The target is a DUF4406 domain-containing protein from an uncultured Selenomonas species.

Target sequence: MKKYYLSHPYTGNETENIASARRKKVMIQASCTDALVINPLDFFLGIDEVLTHAEVMEKAIFLLKDCDAMILCAGWQDSKGCQEEDVYAKENGIGVIPFSKWDMGACS

Starting nanobody, numbered sequentially along the chain: EVQLVESGGGLVQAGGSLRLFCAASGFTFSTYYMAWLRQAPGKRREWVALIDPAGRPLYADSVKDRFTISRDNAKNTVSLQMNSLKPEDTAIYFCARADLSGNFLWGQGTQVTVSS

In silico complex, binder last:
């Protein structure tokens, strides 16, 4: 069973970003019944009110490090969290897949 | 018992339009994600569009700007407006219900055939 990490922007439009990430997670997970899609925004809901960015990112990287690939969502270029996840994935040999691949029914 | 019943399929010429409907019953419709998927002969099922409980859509790139998903929570229906249809849109179209965990339940489907 493969694990995919969903890297989605959060800061600046938090309510819409949570909803958008959930839509993408639901679609990927339903398309990929033989895989697990991890949405870190669901794990960290409300925690970012009590933790620093660095502390949240430490937990996010703990989830990412054991994933088979990372799905990188639009807007990542303007997101510190997504950029940090992208750097980590590339430095540690975790494949980075644009979400647009899943728009084509990519999980087979 | 949970039921999803698709309708509105048929034969249409390339460039034409078709509107699919899905009637849902047996669950609290307004709290679920709803989706359309399709399966062409000899191919794997692929997603087409999804709509969250608040009515916000997500589309596959291949149908973006041509298809529109909508829901009516008062009538427990989901619809898919399909414009500018192409032969490659030919498939059985399935209405589906999903939750946040990705648990998927779909109906029997309705055939859409687009001729050139």
């Amino acid at each position: 069973m493969k694990k995919y990490y969903l890297s989605h922007p959060y800061t600046g439009n938090e309510t819409e970003n949570i909803a958008s990430a959930r839509r993408k997670k639901v679609m990927i997970q339903a398309s990929c019944t033989d895989a697990l899609v991890i949405n870190p925004l669901d794990f960290f809901l409300g925690i970012d009110e009590v933790l620093t960015h660095a502390e949240v990112m430490e937990k996010a990287i703990f989830l990412l490090k054991d994933c088979d690939a990372m799905i990188l969502c639009a807007g990542w270029q303007d997101s510190k969290g997504c950029q940090e996840e992208d750097v980590y994935a590339k430095e540690n040999g975790i494949g980075v897949i644009p979400f647009s691949k899943w728009d084509m029914g990519a999980c087979s | 018992e949970v039921q999803l019943v698709e309708s509105g399929g048929g034969l249409v010429q390339a460039g034409g339009s078709l509107r699919l409907f899905c009637a849902a019953s047996g669950f609290t419709f307004s709290t679920y994600y709803m989706a359309w998927l399709r399966q062409a002969p000899g191919k794997r099922r692929e997603w087409v569009a999804l709509i969250d409980p608040a009515g916000r859509p997500l589309y596959a790139d291949s149908v973006k700007d041509r298809f529109t998903i909508s829901r009516d929570n008062a009538k427990n229906t989901v619809s898919l407006q399909m414009n500018s249809l192409k032969p490659e849109d030919t498939a059985i179209y399935f209405c589906a219900r999903a939750d946040l965990s990705g648990n998927f339940l779909w109906g029997q489907g309705t055939q859409v055939t687009v001729s050139s």

All structures and outcomes here are computed predictions, untested by experiment.

## Mutant 1

What happens when the starting nanobody, our template, takes D52E in CDR2 with S101V and F104Y in CDR3?

Result: Predicted affinity decreases sharply, and no reliable binding position emerges. In the template, D52 forms a salt bridge with target R23, S101 grazes target K25 and Q29, and F104 rests on target A30. All three side chains grow, so crowding is plausible.

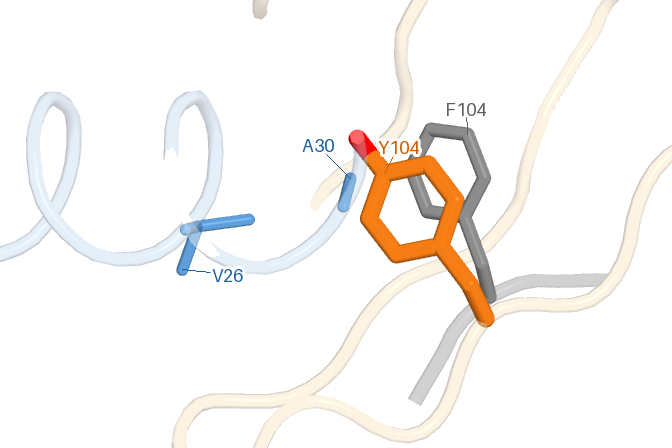
F104Y near target V26 and A30, with the old side chain gray, the new one orange and target residues blue. Here and below, any dashes link polar atoms that lie close in one sampled model; the text goes by what most predictions agree on, which may be fewer bonds.

## Mutant 2

How does R56G in CDR2 fare alongside L100D and S101G in CDR3?

Result: This is a better predicted binder and becomes the template. R56 paired with target E16 but also put positive charge beside target R23, so glycine may relieve repulsion. D100 gives up leucine's packing against target R22 and backbone hydrogen bond to K25, while G101 only brushes target Q29. Binder L58 gains target M27. No single mutation can take the credit.

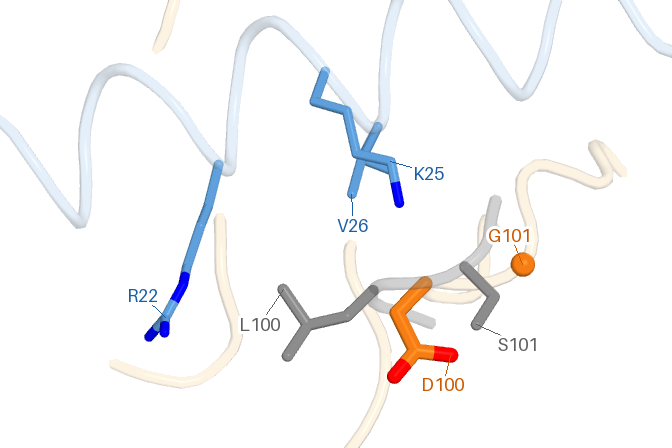
L100D and S101G with target R22, K25 and V26.

## Mutant 3

What do G56E and the CDR3 mutation A98I do?

Result: The pair is expected to hurt. E56 leans on target R23, and I98 presses against target V26 and A30, where the old residues hardly reached. But binder P57 loses its backbone hydrogen bond to R23, and framework W47 loses target M104, perhaps outweighing the new packing.

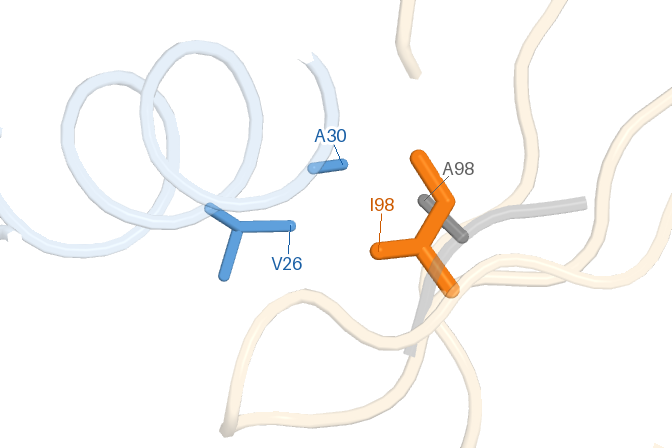
A98I beside target V26 and A30.

## Mutant 4

Suppose we combine L58Y in CDR2 with G101E. What follows?

Result: Computed binding goes down steeply, leaving no trustworthy complex. Binder L58 nestles among target R23, K24, M27 and F99, where a rigid ring may not fit. G101E also adds charge and removes flexibility near target Q29.

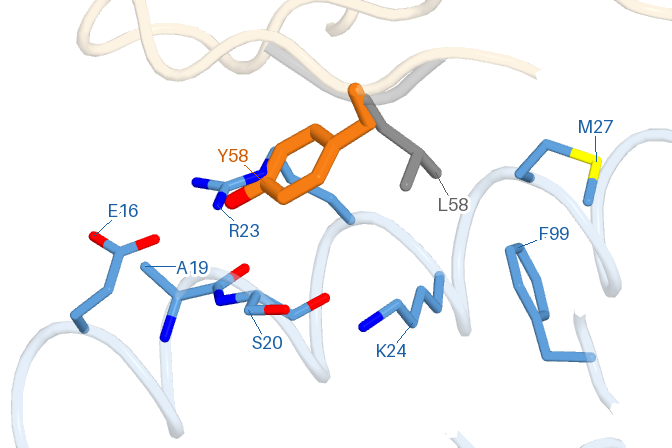
L58Y, laid onto the template's pose, with target R23, K24, M27 and F99.

## Mutant 5

And L58F with G101D?

Result: This too is a much poorer predicted binder, with no dependable placement. Phenylalanine lacks tyrosine's hydroxyl, so that group alone is unlikely to explain the previous result. Both mutants pair a ring at 58 with an acid at 101, and either could be responsible.

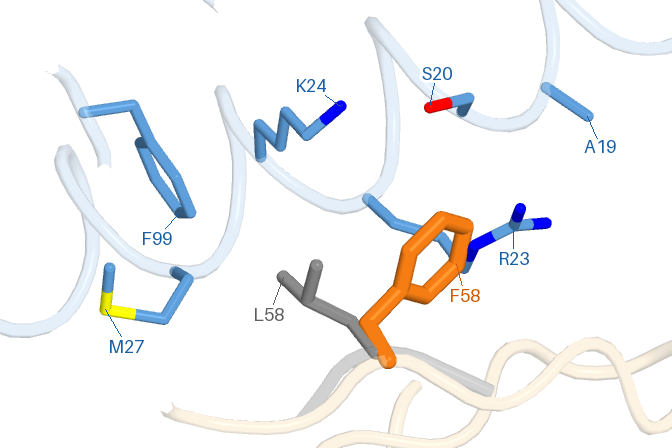
L58F, laid onto the template's pose, with target R23, K24, M27 and F99.

## Mutant 6

How does CDR2 respond to L50D and P57W?

Result: Predicted affinity decreases greatly, and the docking becomes uncertain. Binder L50 lies against target R23 and M27, and burying an acid beside methionine is probably costly. Tryptophan may also disturb the backbone through which binder P57 hydrogen-bonds to R23.

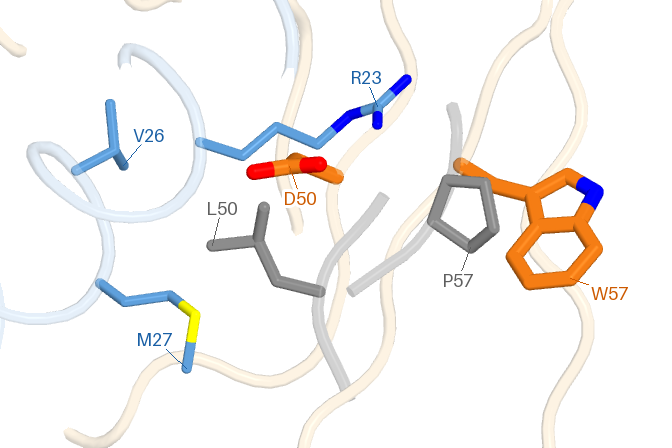
L50D and P57W with target R23, V26 and M27.

## Mutant 7

What about D52L and G56T, in the same loop?

Result: The mutant is predicted to bind far more weakly and finds no convincing position. Leucine cannot keep D52's salt bridge to target R23, a likely cost. Threonine also adds a branched side chain where glycine only skimmed R23.

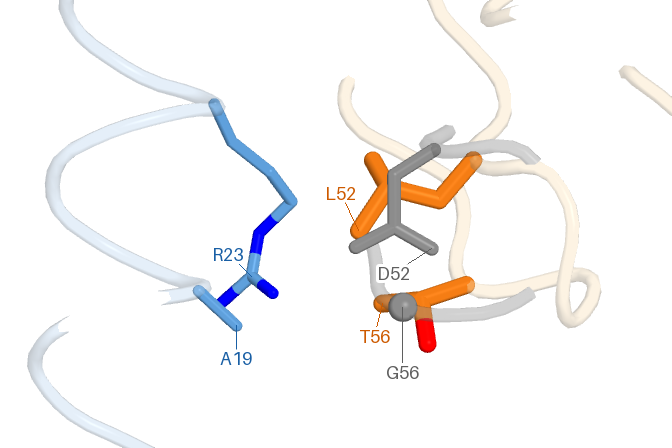
D52L and G56T near target A19 and R23.

## Mutant 8

Where do L58E and F104A leave us?

Result: Computed binding is essentially unchanged, and the template stays. E58 loses target F99 but keeps R23, K24 and M27, adding salt bridges to the basic pair. A104 retreats from target A30 and S31, and binder W47 loses target M104. The new charge pairing may offset the lost packing.

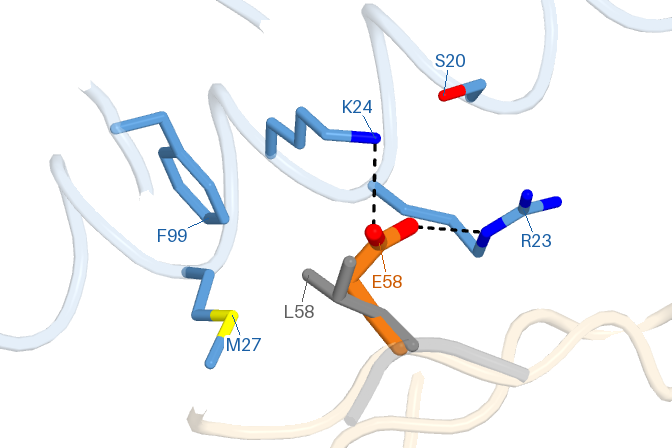
L58E with target R23, K24, M27 and F99.

## Mutant 9

What comes of Y33F in CDR1, together with L58G and the CDR3 mutation G102L?

Result: These mutations are expected to hurt badly, and no credible complex forms. Y33F preserves the ring that meets target R23 and V26. Glycine, however, strips away the side chain at 58, while L102 adds bulk close to target Q29, A30 and T33, making these two the likelier causes.

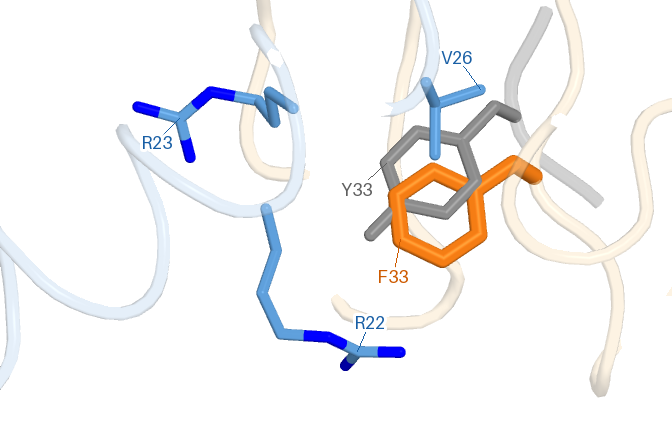
Y33F with target R22, R23 and V26.

## Mutant 10

How do G56L, A98L and D100G work together?

Result: Computed binding goes down a long way. L56 settles against target R23, L98 touches target V26 and A30 as lightly as alanine did, and G100 loses aspartate's faint contact with the target. These small differences do not explain so large a drop.

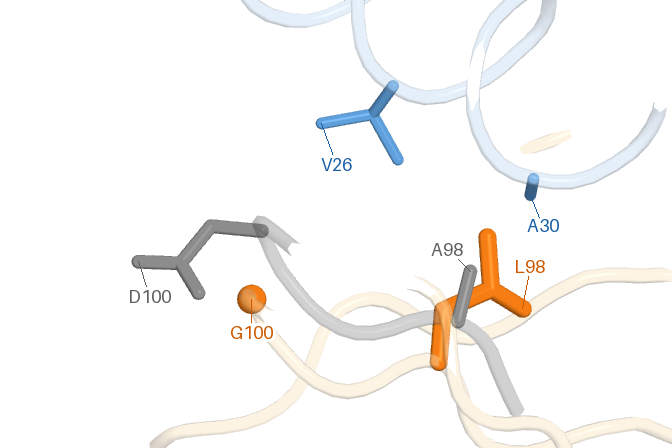
A98L and D100G near target V26 and A30.

## Mutant 11

What is the effect of P57T with F104Y?

Result: This is a poorer predicted binder. T57 keeps the backbone hydrogen bond to target R23, while Y104 holds target A30 but loses S31. The added hydroxyl may fit awkwardly, or CDR2 may miss proline's rigidity.

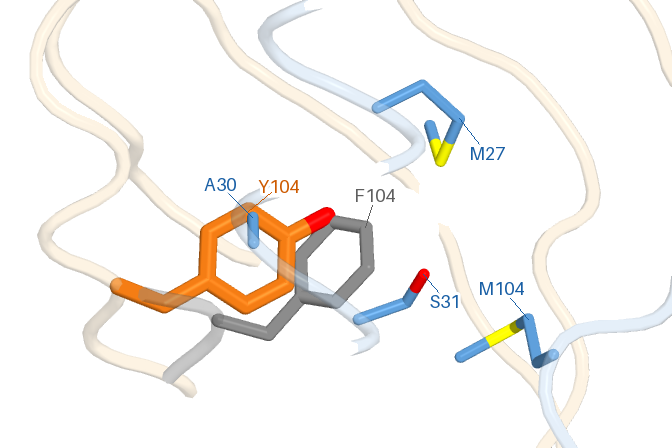
F104Y with target M27, A30, S31 and M104.

## Mutant 12

And if G56E is paired with D100N?

Result: Predicted affinity decreases. N100 gains a backbone hydrogen bond to target K25, but E56 again lies against target R23 and binder P57 again loses its bond to that residue. The repetition of mutant 3's pattern points toward G56E without isolating it.

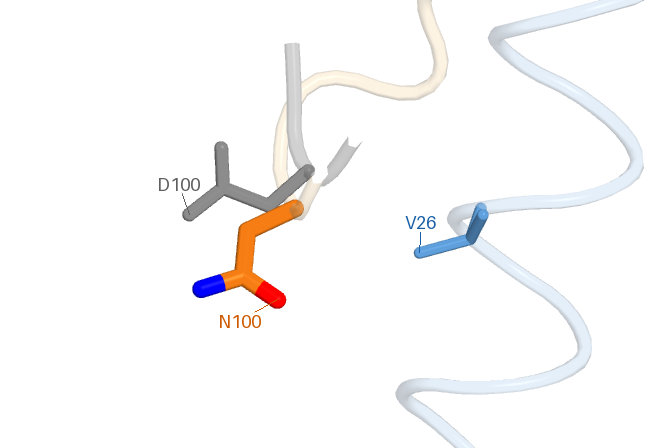
D100N beside target V26.

## Mutant 13

What happens with Y33F and D100L?

Result: This mutant is predicted to bind more tightly and becomes the template. F33 retains target R23 and V26 without the hydroxyl. The restored L100 packs against V26, a nonpolar surface that aspartate only grazed. Binder F104 also gains packing with target M27 and a backbone-to-backbone hydrogen bond with A30. A more hydrophobic surround for V26 may explain the gain, though the two mutations cannot be separated.

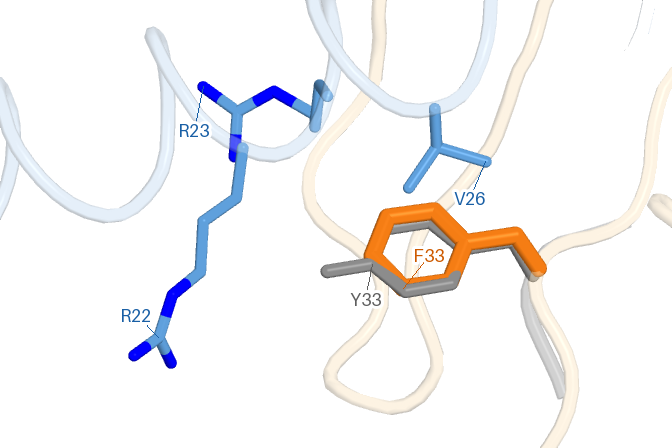
Y33F with target R22, R23 and V26.

## Mutant 14

How does the template take G56Q, L100M and G102I?

Result: Computed binding goes down sharply. Q56 hydrogen-bonds to target R23, M100 trades target V26 for R22 and K25, and I102 meets target Q29. But the nanobody shifts: its P57 loses the bond to R23, its W47 loses target M104, and its F104 loses target M27. The new contacts seem a poor exchange.

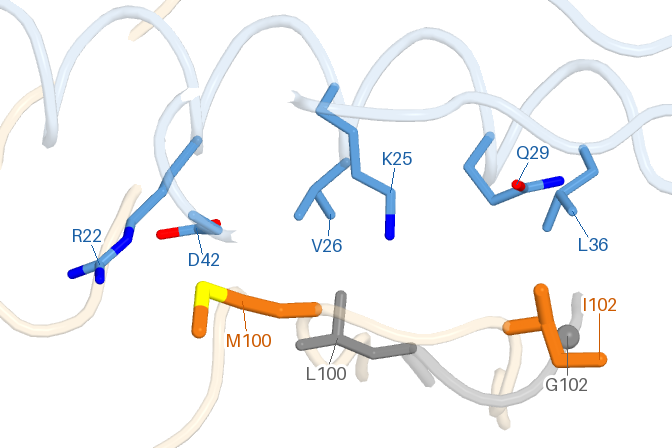
L100M and G102I with target R22, K25, V26 and Q29, the old binder laid onto the new pose.

## Mutant 15

What do F33V and F104M bring?

Result: Replacing both rings is expected to hurt. V33 keeps target V26 but no longer reaches R23. The binder's new methionine keeps target A30 but loses the backbone bond to it, along with packing against target M27 and M104. Binder W47 exchanges target F99 for a hydrogen bond to S31. The rings probably cover this surface more fully.

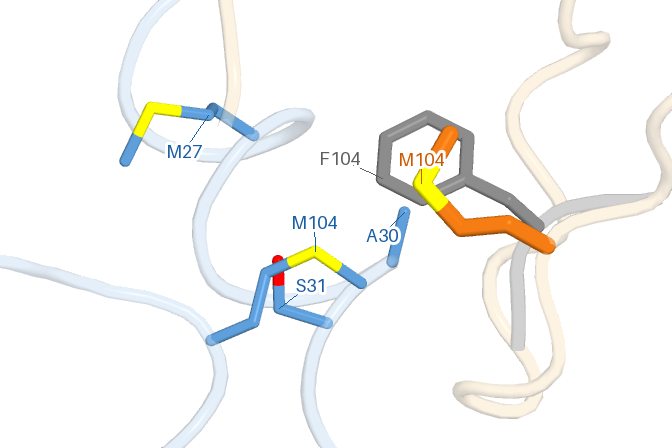
Binder F104M with target M27, A30, S31 and M104.

## Mutant 16

What follows from F33Y, G56E and P57T?

Result: The mutant is predicted to bind much more weakly. Y33 keeps target R23 and V26, and E56 meets R23, but T57 loses the backbone bond there. The nanobody shifts, its L100 gaining target R22 and K25 while framework L37 and W47 lose target M104, and W47 loses F99. Threonine kept its bond in mutant 11, so G56E is again suspect.

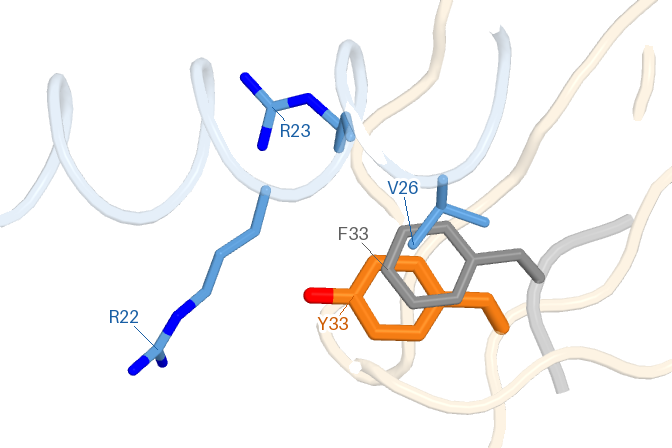
F33Y with target R22, R23 and V26.

## Mutant 17

How do L50D, P57E and L58Y fare together in CDR2?

Result: Predicted affinity decreases drastically, with no reliable arrangement of the two proteins. Both leucines covering target M27 are replaced, as is the proline bonded to target R23. Acids might seem natural partners for R23, but shape and nonpolar contact probably matter too.

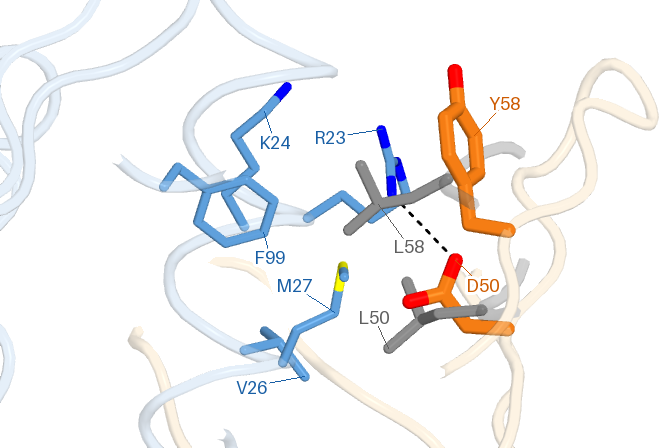
L58Y and L50D with target R23, K24, V26, M27 and F99.

## Mutant 18

What about L58N with L100V and N103L in CDR3?

Result: This is a far poorer predicted binder that cannot be placed with confidence. Asparagine offers neither leucine's nonpolar surface for target M27 and F99 nor glutamate's charge for R23 and K24. Valine may fall short of target V26, and L103 replaces a polar residue skimming target A30, S31 and T33.

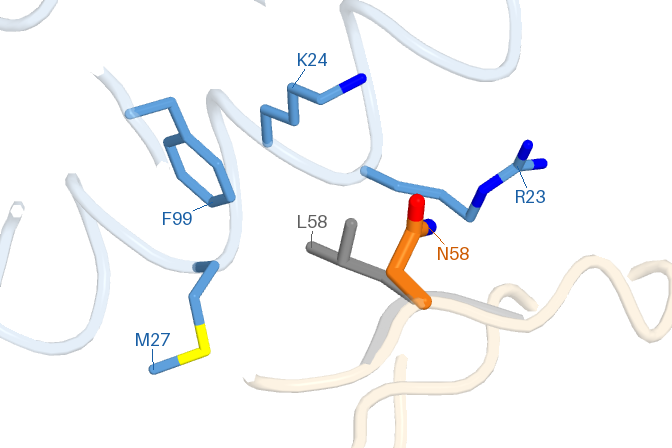
L58N, laid onto the template's pose, with target R23, K24, M27 and F99.

## What the target wants

The best design is mutant 13, a much better predicted binder than the start. It carries Y33F, R56G and S101G, with L100 restored.

Final sequence: EVQLVESGGGLVQAGGSLRLFCAASGFTFSTYFMAWLRQAPGKRREWVALIDPAGGPLYADSVKDRFTISRDNAKNTVSLQMNSLKPEDTAIYFCARADLGGNFLWGQGTQVTVSS

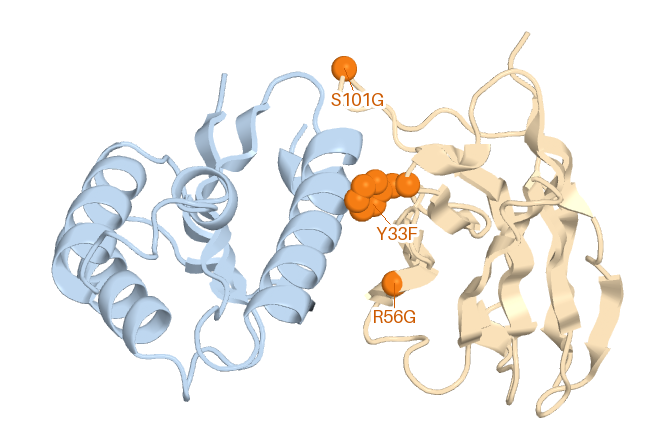
The final complex, target pale blue and binder pale orange, with side chains that differ from the start as orange spheres.

The predictions favor nonpolar cover for the target helix bearing R23, V26, M27 and A30: phenylalanines at binder positions 33 and 104, and leucines at 50, 58 and 100. Glutamate at 58, tried alongside F104A, also appears tolerated. Target R23 takes a salt bridge from binder D52 and a backbone hydrogen bond from P57. In the framework, L37 and W47 cover target M104, W47 also reaches target M27 and F99, and R44 pairs with target D103.

The predictions also favor glycine at binder positions 56, 101 and 102. They argue against replacing D52 or placing an acid at 50, a ring at 58 or extra bulk at 98, though each was tried only alongside other mutations. Above all, they disfavor new contacts that come at the expense of the hold on target R23 and M104.